# Mutations in an antibody Fv directed at a DUF3006 domain-containing protein

The target was a DUF3006 domain-containing protein from Bacillota.

Target sequence: MKAVIDRWEGEYAVLDIQGKIANIKKDQIPPDAREGDVLVKKHGQWMVDRKSSEKIKQETDHLADELWED

Starting Fv, numbered sequentially along each chain: VH: QVQLQQPGAELVQPGTSVRLSCKASGYTFTNYDMHWVKQRPGQGLEWIGEILPPFDIANYNEKFKTKATLTVDKSSSTAYMQLSSLTSEDSAVYYCTRNLVGSYTLAYWGQGTLVTVSA VL: DIQMTQSPASLSASVGETVTITCRASGNIGNYVAWYQQKQGKSPQLLVYNAANLADGVPSRFSGSESGTQYSLKINSLQPEDFGSYYCQHYDVAPLTFGSGTKLELK

Predicted complex (target, then binder):
């Protein structure tokens, strides 16, 4: 199961899981996770999916470069 | 003091559906996933899936994706599993079970519901 | 999906004996293995998690170990309450899968 970190709110991470918004306590999220990261559930824990997170970042950077906007 | 309460038995007709309940107490229901496990008489255990109560989002074993539907009622701290299009292969004991924090280790188990699909 | 091949399917032993039950995973799953005990007519109970950690309240005569993709549950000095069925389970990634079980019977 995959999720995307939408934002942080206090002691919670706001996740997008299959298009649904959910709040999960920060202590259940890896401490190195950042907004926009993709999380995958392994061994019962949410873990950063580095491959998917980097792919999304690269695609976003290419769009920003093409548009030439700040 | 974690408790998962399930009805003991359900006798059902082939081709119908049944909804099994699992009432949780002794912990904050929305902080933990709920798992369901099937055991046919004299046979092993099969993981059906899990549901994440805050989101009412389920993750299924592909084998059960069209057979089982997992839901929750947060206000009553109750998890549900509906089994559809029942056949004799669905006759089994069905457990609800809760994992440990941050782990898929299934530490707390209901007593199980024996589903018997009569011919 | 990871398969867990459990052996033996059944085992007869006397009180006071030491027994070992094994599971082999079809792939690398690290230490994400649990062991369960199930007595007749009861639900399973967690004995071991993380391959070797005893769950709360489990007697020290139980121990778990791993070597590569092989996992073992050892029961030293069997007691009358230890007879029943035992299952291994991996939990590296969903779907969770169980071994076929070992029925431990009084000789």
């Amino acid at each position: 199961m995959k999720a995307v970190i939408d934002r942080w709110e206090g002691e919670y991470a706001v996740l997008d899981i299959q298009g649904k918004i959910a709040n999960i306590k920060k202590d259940q999220i890896p401490p190195d996770a950042r907004e926009g990261d993709v999380l995958v559930k392994k061994h019962g824990q949410w873990m950063v999916d580095r491959k998917s997170s980097e792919k999304i970042k690269q695609e976003t950077d290419h769009l920003a470069d093409e548009l030439w906007e700040d | 003091q974690v408790q998962l309460q399930q009805p003991g038995a359900e006798l059902v007709q082939p081709g119908t559906s049944v909804r099994l309940s699992c009432k949780a107490s002794g912990y904050t229901f929305t902080n933990y996933d709920m798992h369901w496990v099937k055991q046919r008489p004299g046979q092993g255990l099969e993981w059906i899936g899990e549901i994440l109560p805050p989101f009412d989002i389920a993750n299924y074993n592909e084998k059960f994706k069209t057979k089982a539907t997992l839901t929750v009622d947060k206000s009553s701290s109750t998890a549900y599993m509906q089994l559809s299009s029942l056949t004799s292969e669905d006759s089994a004991v069905y457990y609800c079970t809760r994992n440990l924090v941050g782990s898929y280790t299934l530490a707390y188990w209901g007593q199980g519901t024996l589903v018997t699909v009569s011919a | 999906d990871i398969q867990m091949t459990q052996s033996p399917a059944s085992l007869s032993a006397s009180v006071g004996e030491t027994v070992t039950i094994t599971c082999r995973a079809s792939g690398n799953i690290g230490n994400y293995v649990a062991w369960y005990q199930q007595k007749q007519g009861k639900s399973p109970q967690l004995l071991v998690y993380n391959a070797a950690n005893l769950a709360d309240g489990v007697p020290s005569r139980f121990s778990g170990s791993e070597s590569g993709t092989q996992y073992s549950l050892k029961i030293n000095s069997l007691q009358p309450e230890d007879f029943g069925s035992y299952y291994c389970q991996h939990y590296d990634v969903a779907p969770l899968t169980f071994g076929s079980g070992t029925k431990l019977e009084l000789k």

All structures and outcomes were computed predictions, and none was measured in a laboratory.

## Heavy-chain loops and neighbouring light-chain residues

The first mutant carried H:L52F and H:G102A (H: and L: mark the binder's heavy and light chains; target residues have no prefix). H:Leu52 had rested against target Met1, and the H:Gly102 backbone had hydrogen-bonded to Gln45. The mutant behaved in the prediction as a compromised binder, so the starting design was kept. No reliable binding geometry emerged, leaving the cause unresolved.

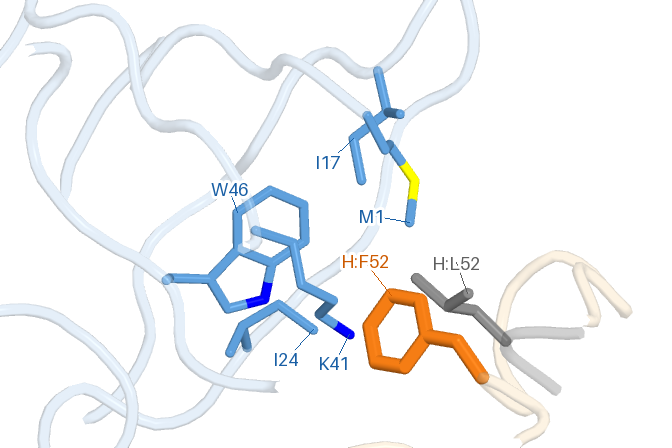
H:L52F near target Met1, Ile17, Ile24, Lys41 and Trp46, with the old side chain gray, the new one orange and target residues blue. Dashes in these pictures mark polar contacts in a single prediction; some don't hold up in repeat predictions, and the text doesn't count them.

The next mutant combined H:F55P, H:Y104R and L:Y32D. H:Phe55 had covered Ile17, Ala22 and Ile24, H:Tyr104 had lain along Lys41, His43 and Gly44, and L:Tyr32 had packed against and hydrogen-bonded to His43. Incorporating these mutations was predicted to reduce affinity. The complex could not be modelled with confidence, plausibly because so much aromatic surface was removed at once.

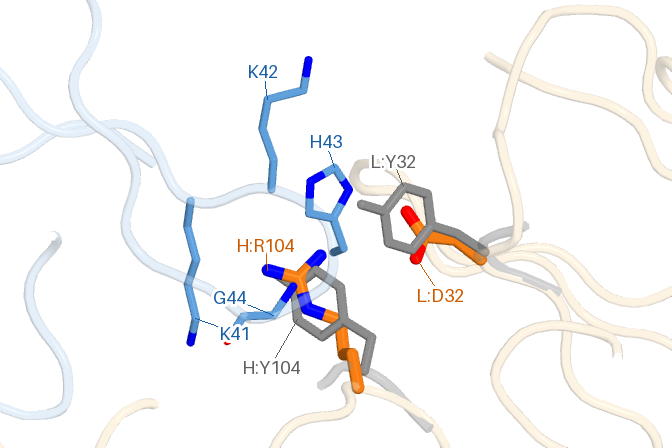
H:Y104R and L:Y32D, overlaid on the earlier design's pose beside target Lys41 to Gly44.

H:G102R and H:Y104W both altered CDR-H3. H:Gly102 had bonded to Gln45 through its backbone, while H:Tyr104 had contacted Lys41, His43 and Gly44 and paired its backbone with that of His43. The predicted result was a large improvement, and this mutant became the best design so far. Both backbone bonds survived and H:Trp104 also reached Lys42, although H:Leu52 lost its packing with Met1. The broader indole probably covered this stretch more fully, but its contribution could not be separated from the arginine's.

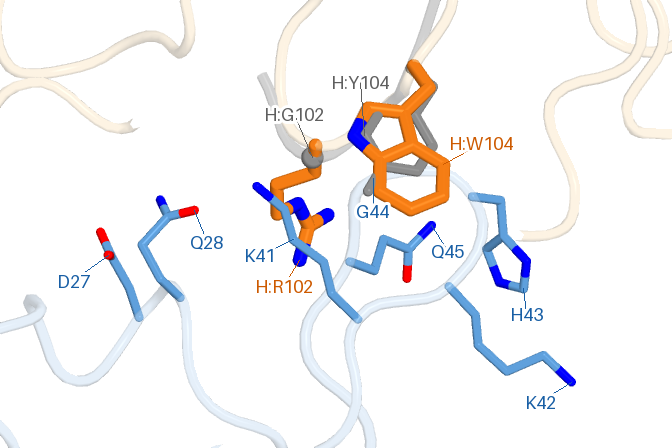
H:Y104W and H:G102R with target Asp27, Gln28 and Lys41 to Gln45.

## CDR-H2 and the light-chain loops

H:L52Y, L:Y91L and L:V93E were made on that background. H:Leu52 had only grazed Met1, Lys41 and Trp46, whereas L:Tyr91 had packed against His43 and L:Val93 against Lys42. Predicted affinity decreased sharply relative to the best design so far. H:Tyr52 met Ile24 and hydrogen-bonded to Gln28, L:Glu93 added a salt bridge to Lys42, and L:Leu91 scarcely reached His43. These contacts did not readily explain so large a loss; a rigid ring may have fitted poorly at H:52.

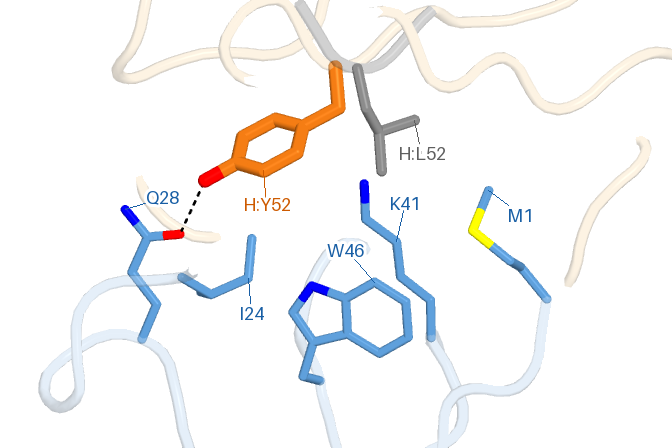
H:L52Y with target Met1, Ile24, Gln28, Lys41 and Trp46.

Another mutant joined H:P54A, H:N59F and L:D92N. H:Pro54 had made no persistent contact, H:Asn59 had lain against Met1, and L:Asp92 had shared a backbone hydrogen bond with His43. Judged against the best design so far, its modelled hold on the target was firmer, and all three mutations were carried forward.

H:Phe59 and L:Asn92 kept their predecessors' contacts, and H:Ala54 brushed Ala22 and Ile24. Nearby, H:Phe55 gained Leu15 and Ile21 and the H:Asp56 backbone bonded to Lys20, while L:Val93 lost its packing with Lys42. A phenyl ring may have suited the nonpolar methionine, and removing proline may have let CDR-H2 settle closer, although neither change was tested alone.

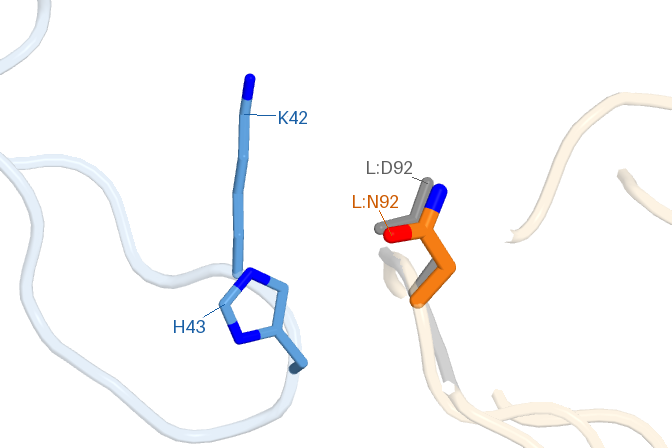
L:D92N beside target Lys42 and His43.

L:N31K and L:Y91T replaced an asparagine with no stable target partner and a tyrosine resting on His43. The predicted interaction was essentially unaffected, and the mutations were not retained. L:Lys31 found no partner either, L:Thr91 only skimmed His43, and the H:Arg102 backbone bond to Gln45 disappeared. The ring at L:91 therefore appeared to contribute little.

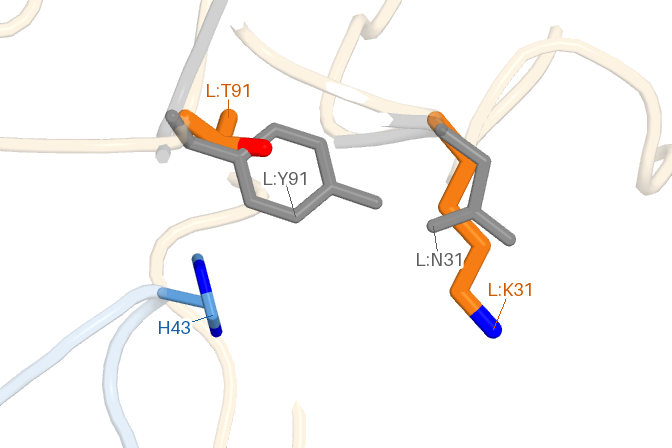
L:Y91T and L:N31K with target His43.

H:F55L, L:Y32E and L:Y91F followed. H:Phe55 had spanned Leu15, Ile17, Ile21, Ala22 and Ile24, and both tyrosines had contacted His43, L:Tyr32 with a hydrogen bond. This mutant was modelled as a severely compromised binder, with no dependable placement on the target. Since L:91 had tolerated threonine, the likelier causes were poorer coverage of the hydrophobic patch by leucine, the new charge at L:32, or both.

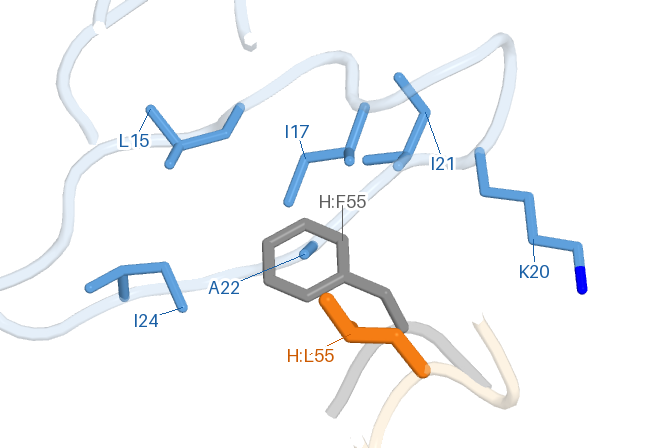
H:F55L with target Leu15, Ile17, Lys20, Ile21, Ala22 and Ile24.

The next combination was H:L52M, H:N99E and L:N53T. H:Leu52 had lightly touched Ile17, Lys41 and Trp46, and neither asparagine had engaged the target consistently. Incorporating the three was predicted to boost affinity, making this the best design so far.

H:Met52 added only a glancing contact with Ile24, and H:Glu99 and L:Thr53 made no lasting ones. Elsewhere, framework H:Trp47 met Met1, the H:Ala58 backbone bonded to Gln18, and H:Phe55 exchanged Leu15, Ile17 and Ile21 for Asn23. The benefit thus seemed indirect, perhaps a reseating of CDR-H2 around the flexible methionine, and could not be assigned to one mutation.

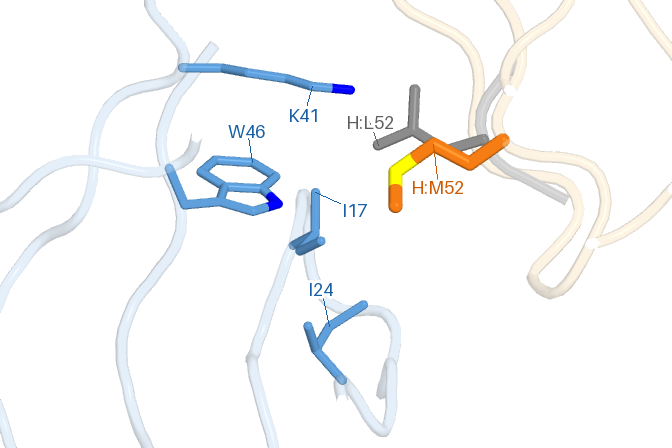
H:L52M with target Ile17, Ile24, Lys41 and Trp46.

## Contacts around target Met1, Asp27 and His43

H:F59N and H:R102G, which restored starting residues, were combined with L:Y91R. H:Phe59 had contacted Met1 and Ile17, and L:Tyr91 had contacted His43. H:Arg102 had lain against Gln28 and bonded to the Asp27 backbone and, through its own backbone, to Gln45. Computed affinity fell far below that of the best design so far.

H:Asn59 kept only Met1, H:Gly102 made just faint contacts, and H:Trp47, H:Glu50 and H:Trp104 all lost their packing with Met1. New hydrogen bonds to His43 from L:Arg91 and L:Asn92 apparently did not offset these heavy-chain losses.

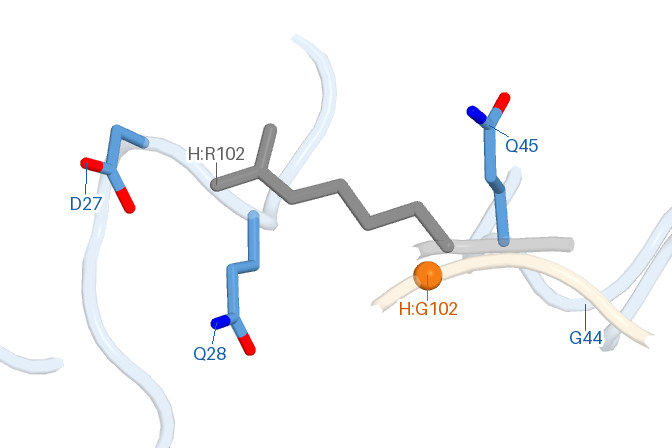
H:R102G with target Asp27, Gln28, Gly44 and Gln45.

L:N31K was then paired with L:V93E. L:Asn31 had lacked a regular contact, while L:Val93 had by now returned to Lys42. The expected hold on the target was neither appreciably firmer nor looser, and the best design so far stood. Neither new residue engaged the target steadily, suggesting that the valine's contact was dispensable and that glutamate here did not reliably pair with Lys42.

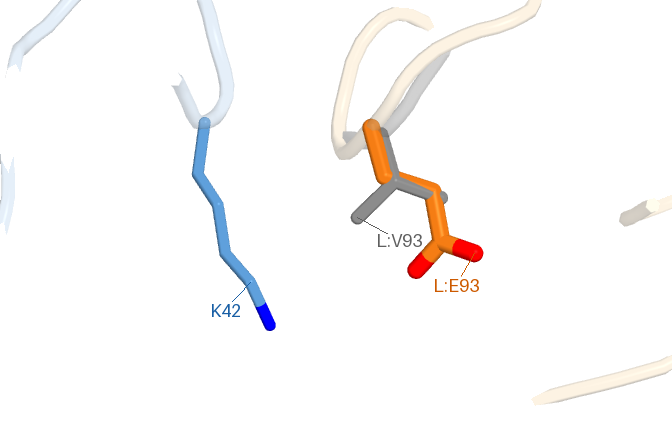
L:V93E with target Lys42.

A further mutant carried H:F59N, H:R102P and H:S103L. H:Phe59 had engaged Met1 and Ile17, H:Arg102 had engaged Asp27, Gln28 and Gln45, and H:Ser103 had grazed His43 and Gly44. The predicted interaction suffered greatly. H:Asn59 retained only Met1, and H:Pro102 and H:Leu103 merely brushed His43 to Gln45. H:Met52 gained packing with Met1 and Trp46, but H:Trp47, H:Glu50 and H:Trp104 again lost theirs with Met1. The recurring pattern implicated the loss of H:Phe59, H:Arg102 or both.

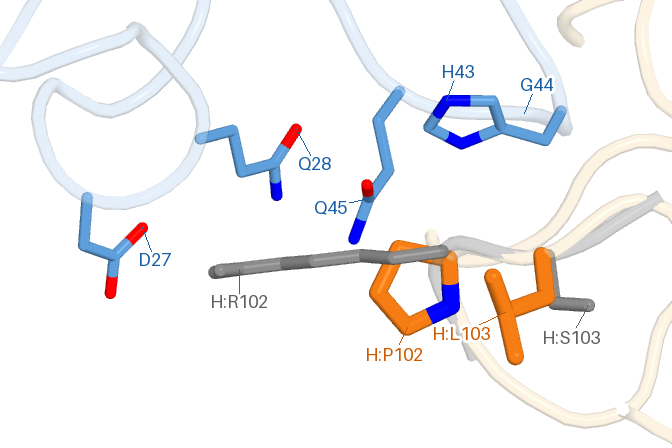
H:R102P and H:S103L with target Asp27, Gln28 and His43 to Gly44 and Gln45.

L:N31K and L:Y91T recurred on the current background, where L:Asn31 had still lacked a partner and L:Tyr91 had leaned on His43. The computed result was a roughly neutral change, which was not adopted. L:Lys31 remained unengaged, L:Thr91 hardly met His43, and the hydrogen bonds to His43 from L:Tyr32 and the H:Trp104 backbone were lost. The exact bonding around this histidine seemed to matter little.

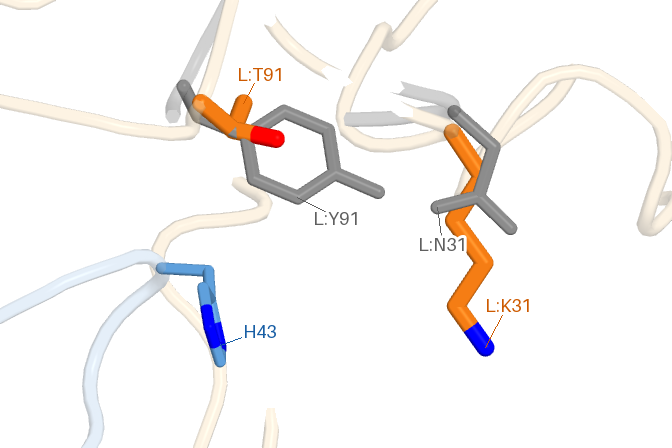
L:Y91T and L:N31K shown with target His43.

L:Y32P and L:Y91F replaced both tyrosines that had packed against His43, including the hydrogen-bonded L:Tyr32. The mutant behaved in the model as a binder about equivalent to the best design so far, which was kept. Both new residues packed against His43; the hydrogen bond from L:32 vanished, and L:Phe91 paired its backbone with the histidine's. Nonpolar contact may have sufficed at L:32, or the new bond may have compensated.

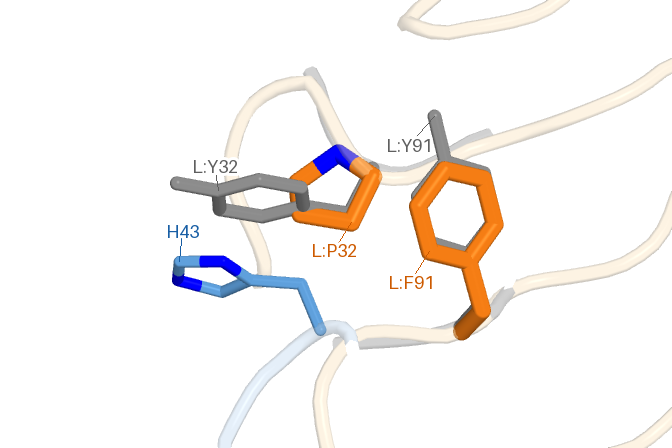
L:Y91F and L:Y32P beside target His43.

## The target's strands and the Lys41 to Gln45 turn

H:F55R, H:F59G and H:R102G were introduced together. H:Phe55 had covered Ala22, Asn23 and Ile24, H:Phe59 had covered Met1 and Ile17, and H:Arg102 had reached Asp27, Gln28 and Gln45. These mutations were predicted to reduce affinity greatly. No trustworthy complex was obtained, plausibly because charge replaced a ring on a largely nonpolar surface while the glycines removed contacting side chains altogether.

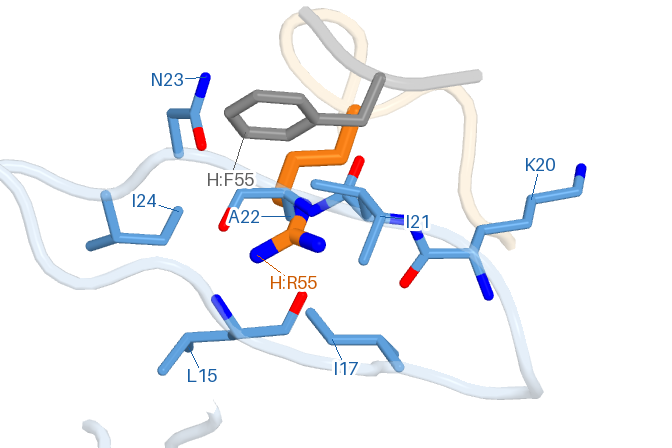
H:F55R, overlaid on the earlier design's pose with target Leu15, Ile17 and Lys20 to Ile24.

Another mutant comprised H:I57Y, H:F59T and H:W104D. H:Ile57 had touched Ile17 and Lys20, H:Phe59 had touched Met1 and Ile17, and H:Trp104 had bridged Met1 and the Lys41 to Gly44 stretch. Expected affinity decreased steeply relative to the best design so far, and the binding geometry was uncertain. Despite the nearby lysines, a small aspartate probably could not replace the indole's broad surface, although the CDR-H2 mutations may also have contributed.

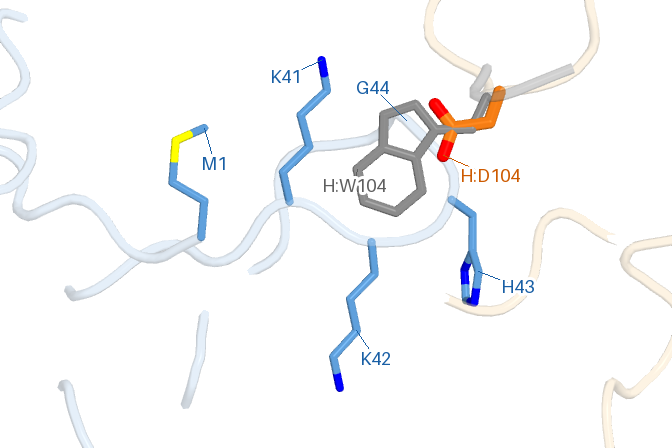
H:W104D with target Met1 and Lys41 to Gly44.

H:D33Y, H:D56R and L:Y91M came next. H:Asp33 had formed a salt bridge with Lys41, the H:Asp56 backbone had bonded to Lys20, and L:Tyr91 had rested on His43. Against the best design so far, the predicted hold was much looser, and new contacts could not be assigned reliably. Removing acidic residues near target lysines while adding a positive charge may have spoiled the electrostatic match.

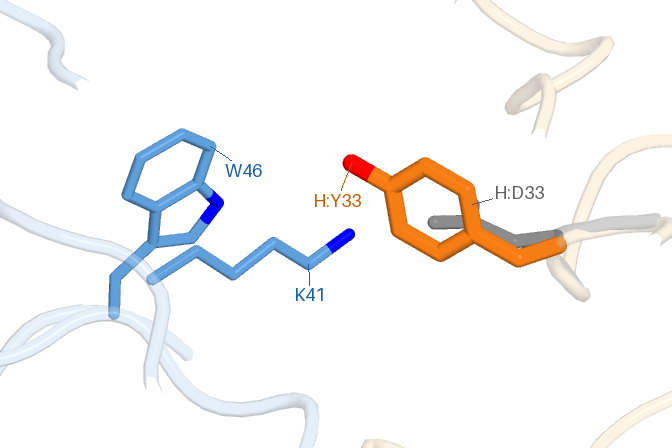
H:D33Y, overlaid on the earlier design's pose beside target Lys41 and Trp46.

H:F55W, H:W104H and L:Y32S each exchanged an aromatic residue. H:Phe55 had lain over Ala22 to Ile24, H:Trp104 over Met1 and Lys41 to Gly44, and L:Tyr32 against His43. The modelled interaction suffered heavily, and no convincing arrangement was found. Tryptophan may have been too bulky at H:55, or histidine and serine too small and polar for their sites.

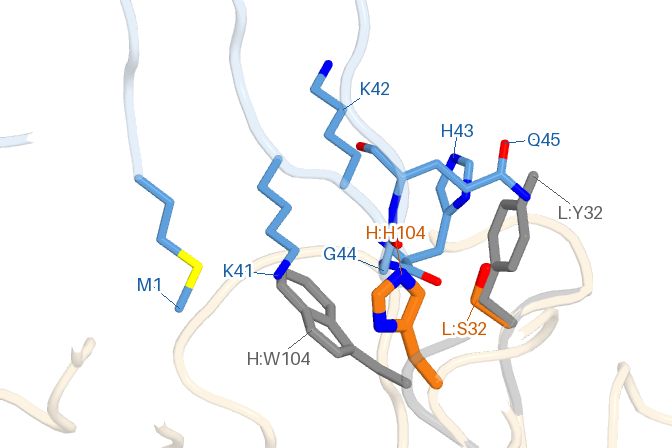
H:W104H and L:Y32S, overlaid on the earlier design's pose with target Met1 and Lys41 to Gln45.

H:R102K was combined with L:Y32R and L:Y91F. H:Arg102 had bonded to Asp27 and Gln45 and packed against Gln28, while both tyrosines had contacted His43. The prediction amounted to a setback. H:Lys102 preserved the hydrogen bonds but packed against Gln45 instead of Gln28. Both light-chain residues still met His43, though L:Arg32 made no hydrogen bond. Because L:Y91F and loss of that bond had been tolerated alongside L:Pro32, the missing Gln28 contact or the charge at L:32 seemed likelier causes.

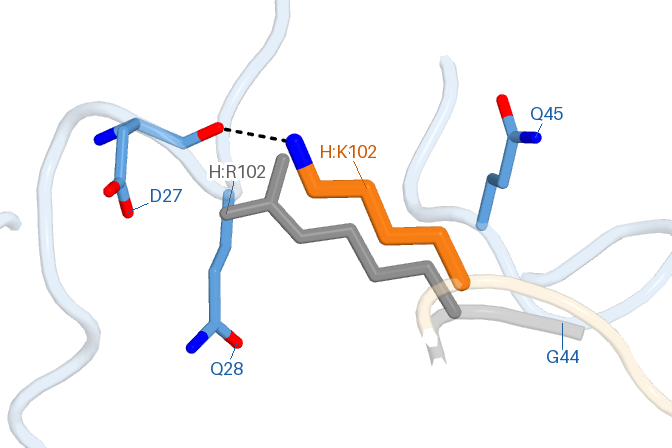
H:R102K with target Asp27, Gln28, Gly44 and Gln45.

## The whole interface

The best design overall carried H:L52M, H:P54A, H:N59F, H:N99E, H:G102R, H:Y104W, L:N53T and L:D92N. Its interface was modelled with confidence, and it was predicted to bind far better than the starting Fv.

Final sequence: VH: QVQLQQPGAELVQPGTSVRLSCKASGYTFTNYDMHWVKQRPGQGLEWIGEIMPAFDIAFYNEKFKTKATLTVDKSSSTAYMQLSSLTSEDSAVYYCTRELVRSWTLAYWGQGTLVTVSA VL: DIQMTQSPASLSASVGETVTITCRASGNIGNYVAWYQQKQGKSPQLLVYNAATLADGVPSRFSGSESGTQYSLKINSLQPEDFGSYYCQHYNVAPLTFGSGTKLELK

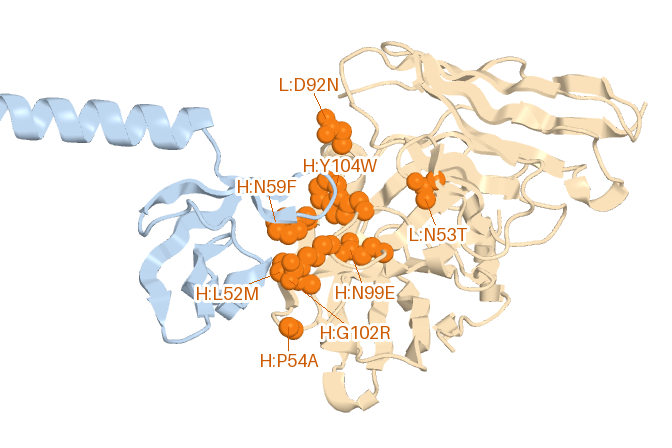
The final complex, with the target pale blue, the binder pale orange and side chains that differ from the start as orange spheres.

The predictions favored an interface carried mainly by the heavy chain, although individual preferences remained inferences because every mutant held several mutations. Large nonpolar side chains covered the target: H:Phe55 on Ala22 to Ile24, H:Ile57 on Ile17 and Lys20, H:Phe59 on Met1 and Ile17, and H:Trp104 on Met1 and Lys41 to Gly44. The acidic H:Asp33 and H:Glu50, the latter never varied, paired with Lys41, and the long H:Arg102 reached Gln28 and the Asp27 backbone. The light chain was more permissive, accepting lysine at L:31, proline at L:32, threonine or phenylalanine at L:91 and glutamate at L:93 without predicted gain.

The predictions disfavored combinations that replaced H:Phe55, shortened H:Arg102, put smaller or polar residues at H:59 or H:104, or removed the aspartates near Lys41 and Lys20. Aromatic residues at H:52, and charged residues or serine at L:32, likewise appeared only in poorer mutants. Added hydrogen bonds or salt bridges did not ensure a better prediction; the favored designs kept broad aromatic packing together with acidic partners for Lys41.